Student: The target is an SCP2 domain-containing protein from Pseudomonadota: MAELGDITAIMAANEAFVPGRRIKFDFGADGVILLDGVAATVTNADEAAETTLKMTLDNFKALAKGKLNPTMAFMTGKIKLEGDMALAMQLQAVTAKIKL
The starting binder is a nanobody: DVQLVESGGGLVQPGGSLRLSCAASGFTGRILGEGWFRQAPGKEREFIGAIILENGETYYAVSEKGRFTISRDNSKNTLYLQMNSLRPEDTAVYYCAALVLRGDRYTLTLKIYWGQGTLVTVSS

Here is the predicted structure of the unmutated complex.
Amino acid sequence: MAELGDITAIMAANEAFVPGRRIKFDFGADGVILLDGVAATVTNADEAAETTLKMTLDNFKALAKGKLNPTMAFMTGKIKLEGDMALAMQLQAVTAKIKL
Amino acid sequence: DVQLVESGGGLVQPGGSLRLSCAASGFTGRILGEGWFRQAPGKEREFIGAIILENGETYYAVSEKGRFTISRDNSKNTLYLQMNSLRPEDTAVYYCAALVLRGDRYTLTLKIYWGQGTLVTVSS
């Protein structure tokens, strides 16, 4: 989808990854965004990551625009976390690199 | 272990007011947010509103804005829900919930803890 690819390109241009670590956003049927701090890339490859954050693409966009608070998203079930929670706590720093 | 205890529920007439309390104890972690939910018979649990502990910001479900107010007394570790202009459709079990971060940088967990609920009945 063009919108996912556009978001991915923006995140890649802003180096939106944690060096040495991998975080994956899983949007289900809408695809994924892989923040690959090992390769220093941001892609749509559905590969293993230390932390996976499951949410809808619409909710991801709302988070990135500051229209959805991460604590609220967790409390209302809009984000589901799998894997390393400590890495997930860097989510706000990664999101801050997104200029949507 | 983390315990959340709601109180203040009861029978109230339509148009009345009620204040619910949620006392939190046994925390060995950091509360990131606290909120209120409710569940009417035969319905799914519904979000009412929440407060973010770091900055005190409150968020409400659109349908509840203006009648319900969330506040917190940090010295008593107690969350409040002030409910005004109550209607029969507000009848439900009301739950408080806390999003808690526990552990250290290698064993962190993020979990929602729930109270057992307090019944609010709005009826003549």
All structures and outcomes here come from computed predictions, not from measured affinities.

What does the binder mutation I112M, in CDR3, do?

Tutor: Predicted affinity is higher, and this becomes the working design. Both isoleucine and methionine rest against target M75, so the contacts alone don't explain the gain. The unbranched, flexible methionine may fit that neighbour more comfortably.

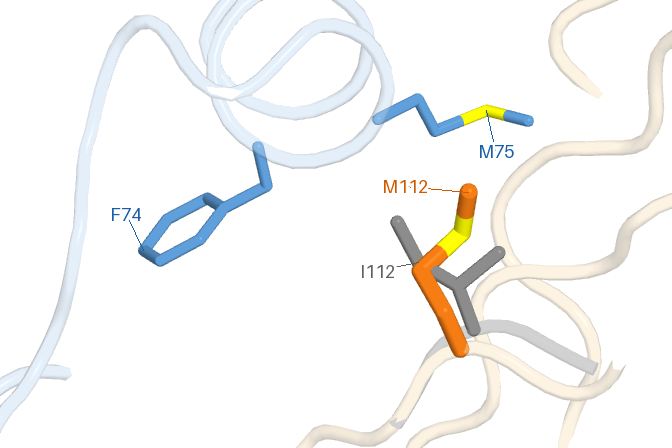
Binder mutation I112M, with the old side chain in gray, the new one in orange, and target F74 and M75 in blue. These views use one predicted model apiece and draw its polar contacts as dashes; only those that persist from model to model count as bonds in the text.

Student: What about M112R at the same position?

Tutor: It ranks far lower, so M112 stays. Methionine has a nonpolar partner in target M75, whereas the arginine variant cannot be placed reliably on the target. A charge is plausibly costly beside that greasy surface.

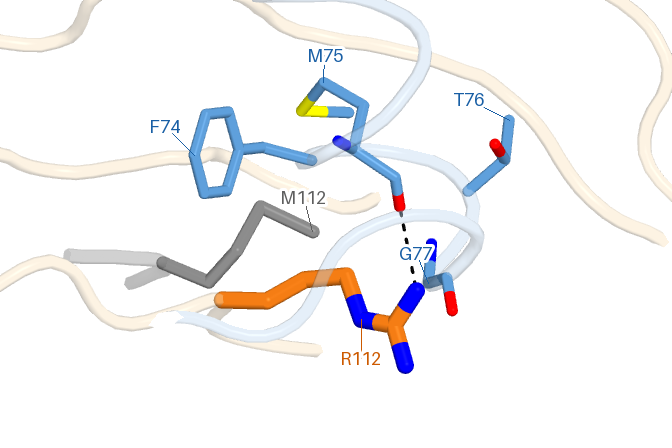
M112R near target F74, M75 and T76.

Student: The next step combines I52D in CDR2 with T107R in CDR3. How does it fare?

Tutor: The modelled interface improves, and both mutations join the working design. Binder I52 lies against target N69, T71 and M72; D52 trades those contacts for a hydrogen bond to N69, whose amide suits a polar partner. Binder Y59 also gains a hydrogen bond to N69, while framework F47 loses target M72. Binder T107 grazes target A86, and R107 has no consistent partner. That points toward D52, but neither mutation is tested alone.

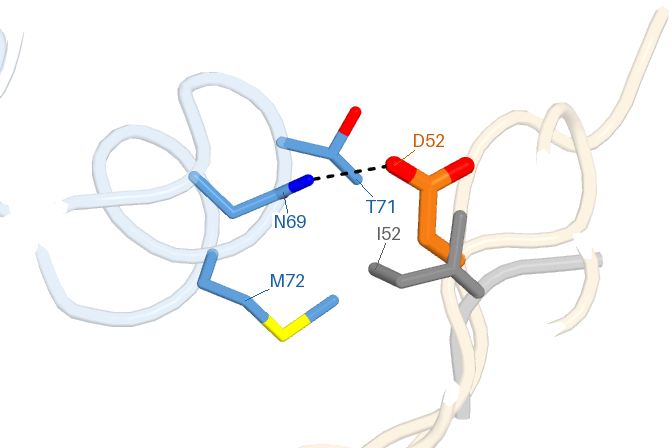
I52D beside target N69, T71 and M72.

Student: And I31V in CDR1, together with M112R?

Tutor: The pair comes out far behind in the prediction and is dropped. Binder position 31 has no lasting contact either way. R112 keeps methionine's contact with target M75 and hydrogen-bonds to its backbone. Binder F37 replaces A50 against M75, and binder D52 reaches target T71. The new bond probably cannot repay the cost of stripping water from arginine.

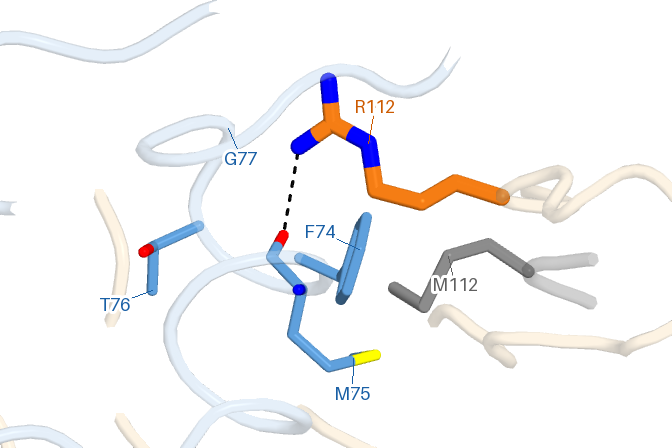
M112R, from the variant with I31V, near target F74, M75 and T76.

Student: Suppose M112R comes with G33A, also in CDR1?

Tutor: Predicted affinity is lower, and neither is kept. Binder G33 only brushes target T71 and M75, while alanine's methyl group settles against M75. R112 again bonds to the M75 backbone, with the same shifts at binder F37, A50 and D52. Arginine is the likely liability, given its earlier result alone; alanine's own effect is unresolved.

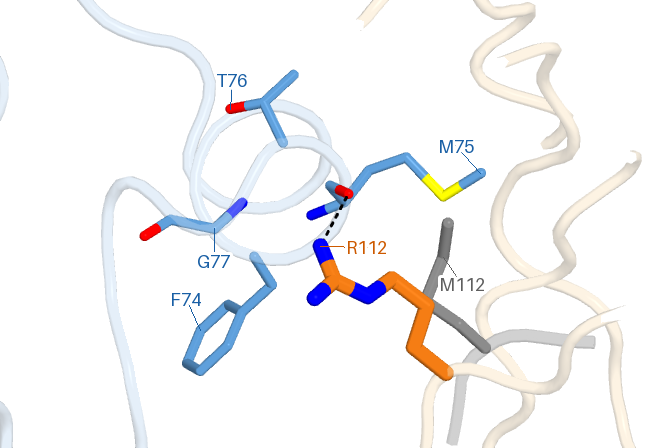
M112R, from the variant with G33A, near target F74, M75 and T76.

Student: What happens with Y106G and L110P in CDR3?

Tutor: Together they are predicted to stabilize the complex, and both are carried forward. P110 keeps leucine's contacts with target F74 and M85. Binder Y106 has no regular partner, and G106 just skims target D84.

The larger change lies between them. Binder R107 now leans on D84, and the backbone of binder L108 hydrogen-bonds to D84 and to the M85 backbone. L108 gives up its packing against M85, and binder L99 loses target T71. Glycine's freedom and proline's rigidity may reshape the loop to allow those bonds, though their contributions can't be separated.

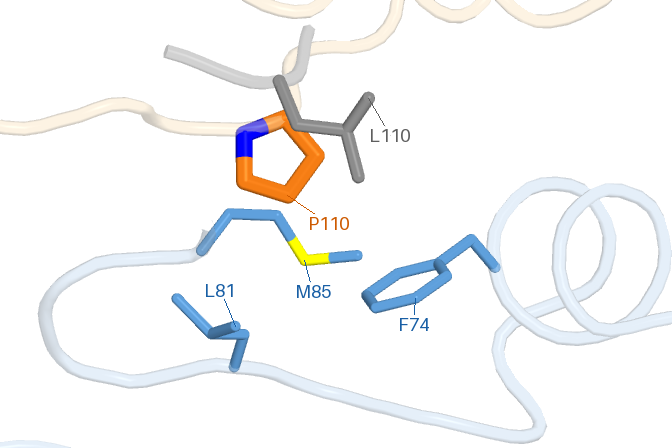
L110P among target F74, L81 and M85.

Student: How does A97S, at the base of CDR3, compare?

Tutor: It ranks about level, so the working design retains A97. Alanine and serine both sit at the fringe of target M75, and the added hydroxyl finds no new target partner.

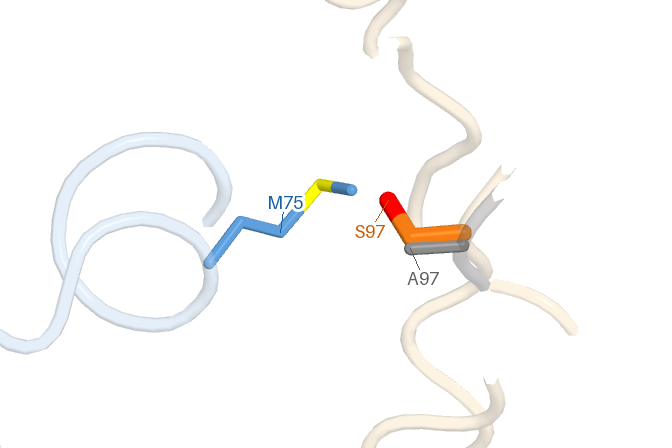
A97S next to target M75.

Student: What does P110E do?

Tutor: The modelled interface deteriorates sharply, and proline stays. Glutamate leaves target F74 and M85 for target L87. Binder L101 loses M85 too, and the backbone bond from binder L108 to target D84 disappears. A new salt bridge between binder R107 and D84 doesn't compensate. A carboxylate seems poorly suited to this nonpolar patch, and losing proline may also loosen the loop.

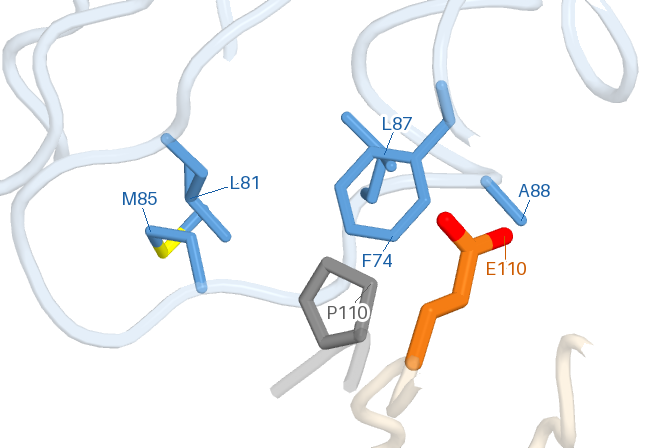
P110E with target F74, L81, M85 and L87.

Student: And N55S in CDR2?

Tutor: Predicted affinity is essentially unchanged, and the mutation is not adopted. Asparagine makes only glancing contact with target N69, and serine has no steady contact, so that touch appears to matter little.

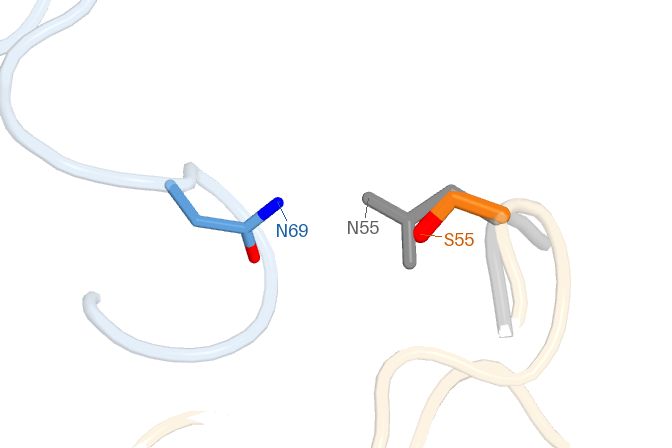
N55S near target N69.

Student: What about G33L in CDR1?

Tutor: It falls far behind in the prediction, so G33 remains. Glycine sits just within reach of target T71 and M75, and with leucine no dependable binding arrangement emerges. There may be too little room for a bulky side chain, even a nonpolar one.

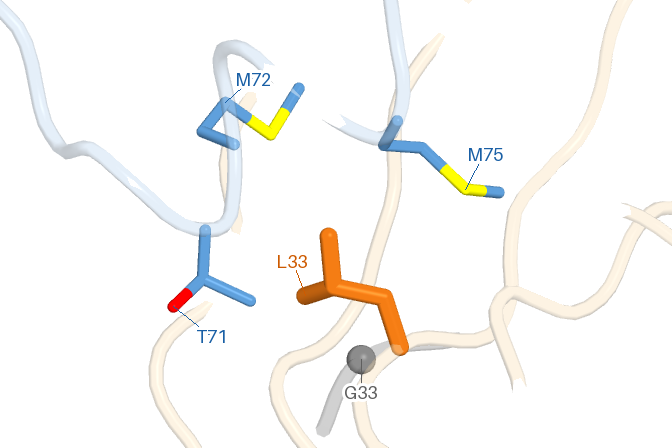
G33L beside target T71, M72 and M75.

Student: The next step pairs G35S in CDR1 with L108F in CDR3. What is the result?

Tutor: Predicted affinity is much lower, and both are discarded. In the working design, G35 grazes target M75, while L108 rests on target A86 and bonds through its backbone to target D84 and M85. The variant's placement is too uncertain to read contacts from. Either larger side chain could crowd the interface.

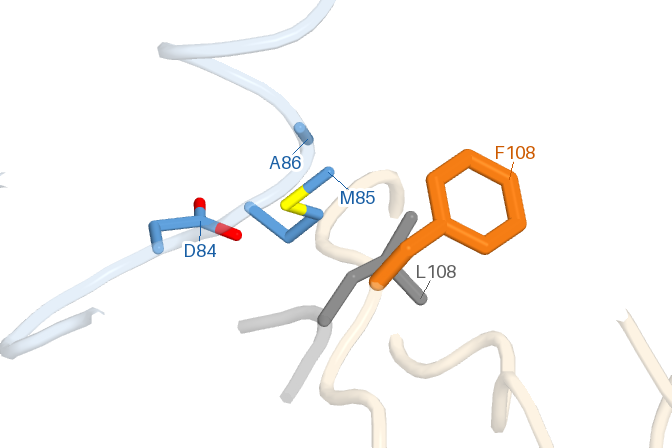
L108F near target D84, M85 and A86, with the variant laid onto the earlier design's pose.

Student: How does M112L fare?

Tutor: The prediction is roughly a tie, and M112 is retained. Leucine meets target M75 as methionine does. Since isoleucine ranks below methionine in an earlier background, shape may matter as well as greasiness: isoleucine branches closer to the backbone than leucine.

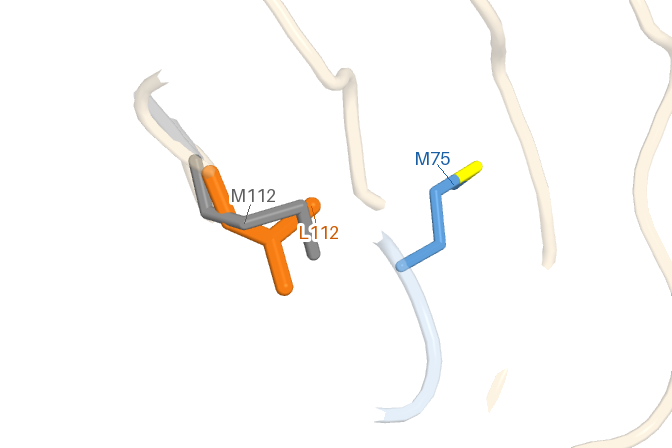
M112L next to target M75.

Student: And R107L combined with M112R?

Tutor: That is predicted to destabilize the complex, so the working design stands. L107 keeps arginine's contact with target D84 and adds target G83. R112 touches target M75 and bonds to its backbone, as binder F37 again takes over from A50 there. Every variant with R112 has fallen behind, which makes it the likelier cause, though R107L isn't tested separately.

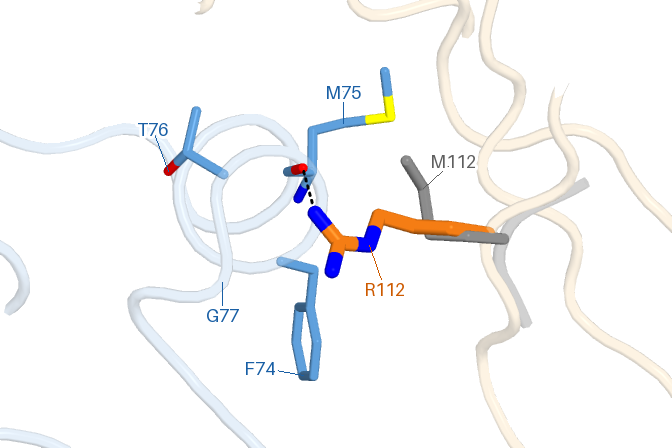
M112R, from the variant with R107L, near target F74, M75 and T76.

Student: What does A97Y do?

Tutor: It ranks far lower and is set aside. Where alanine hardly reaches target M75, tyrosine presses against it and hydrogen-bonds to its backbone. Binder D52 gains target M72, and binder L101 and P110 gain target M89. However, binder A50 loses M72, and binder Y59 loses both its hydrogen bond and its packing with target N69. The large ring may shift the binder at the expense of CDR2's fit.

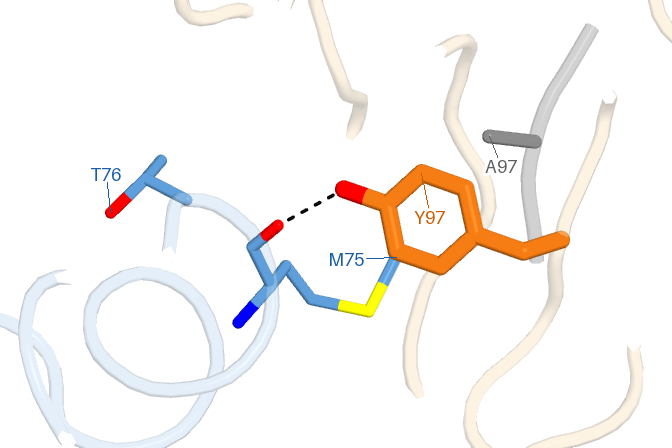
A97Y beside target M75 and T76.

Student: What about I51T in CDR2 with T109P in CDR3?

Tutor: The modelled interface holds about steady, and neither is taken up. Binder position 51 stays at the edge of target M72. T109 brushes target G83, whereas P109 sits against target L81. Binder G106 gains a backbone bond to target A86, but binder L108 loses its bonds to target D84 and M85. The gains and losses seem to cancel.

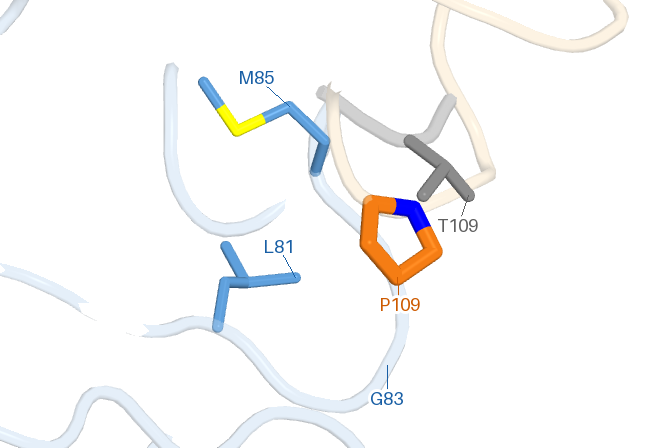
T109P with target L81, G83 and M85.

Student: And P110F?

Tutor: It comes out behind in the prediction, so P110 stays. Proline touches both target F74 and M85, while phenylalanine keeps only F74. Being nonpolar is apparently not enough; the aromatic ring may be the wrong shape to meet both.

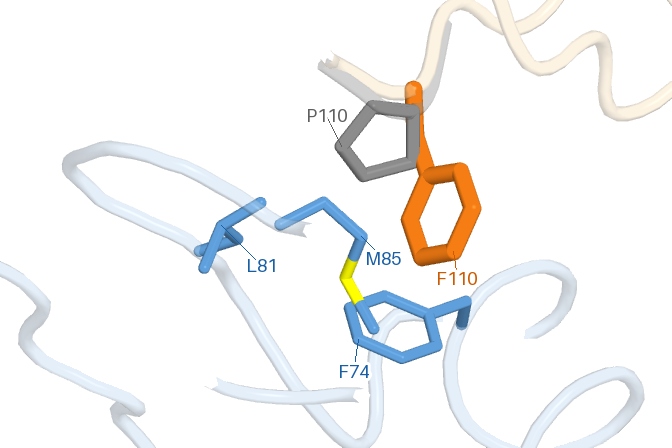
P110F among target F74, L81 and M85.

Student: Which design is best overall?

Tutor: The one carrying I52D, Y106G, T107R, L110P and I112M. It ranks far higher than the start, although its predicted interface is only moderately confident. Its sequence is: DVQLVESGGGLVQPGGSLRLSCAASGFTGRILGEGWFRQAPGKEREFIGAIDLENGETYYAVSEKGRFTISRDNSKNTLYLQMNSLRPEDTAVYYCAALVLRGDRGRLTPKMYWGQGTLVTVSS

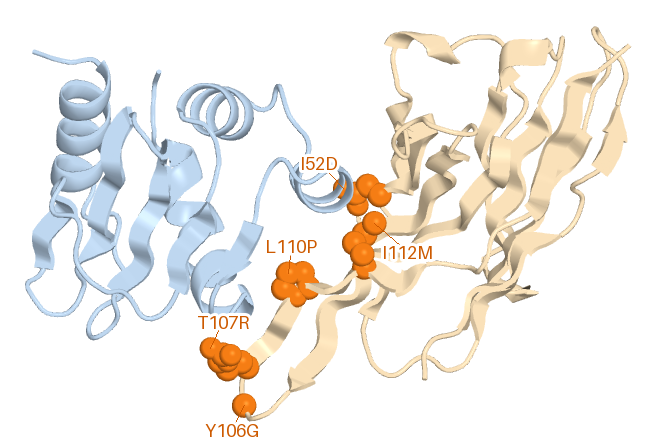
The whole final complex, with the target in pale blue, the binder in pale orange, and side chains that differ from the start as orange spheres.

Student: What does this target want from a binder?

Tutor: The predictions favor nonpolar cover for the target helix bearing M72, F74, M75 and T76, supplied by binder F47, A50, Y59, L99 and a methionine or leucine at 112. Beside it, target N69 takes hydrogen bonds from binder D52 and Y59. A compact nonpolar residue at binder 110, here proline, spans target F74 and M85, with binder L101 also covering M85. The favored CDR3 shape lays R107 against target D84 and L108 against target A86, and offers the L108 backbone to D84 and M85, though another bonding pattern ranks similarly.

The predictions also favor keeping binder positions 33 and 97 small, and avoiding arginine at 112, glutamate or phenylalanine at 110, and the pairing of G35S with L108F. An added hydrogen bond or salt bridge does not appear to pay when it disturbs the fit around it.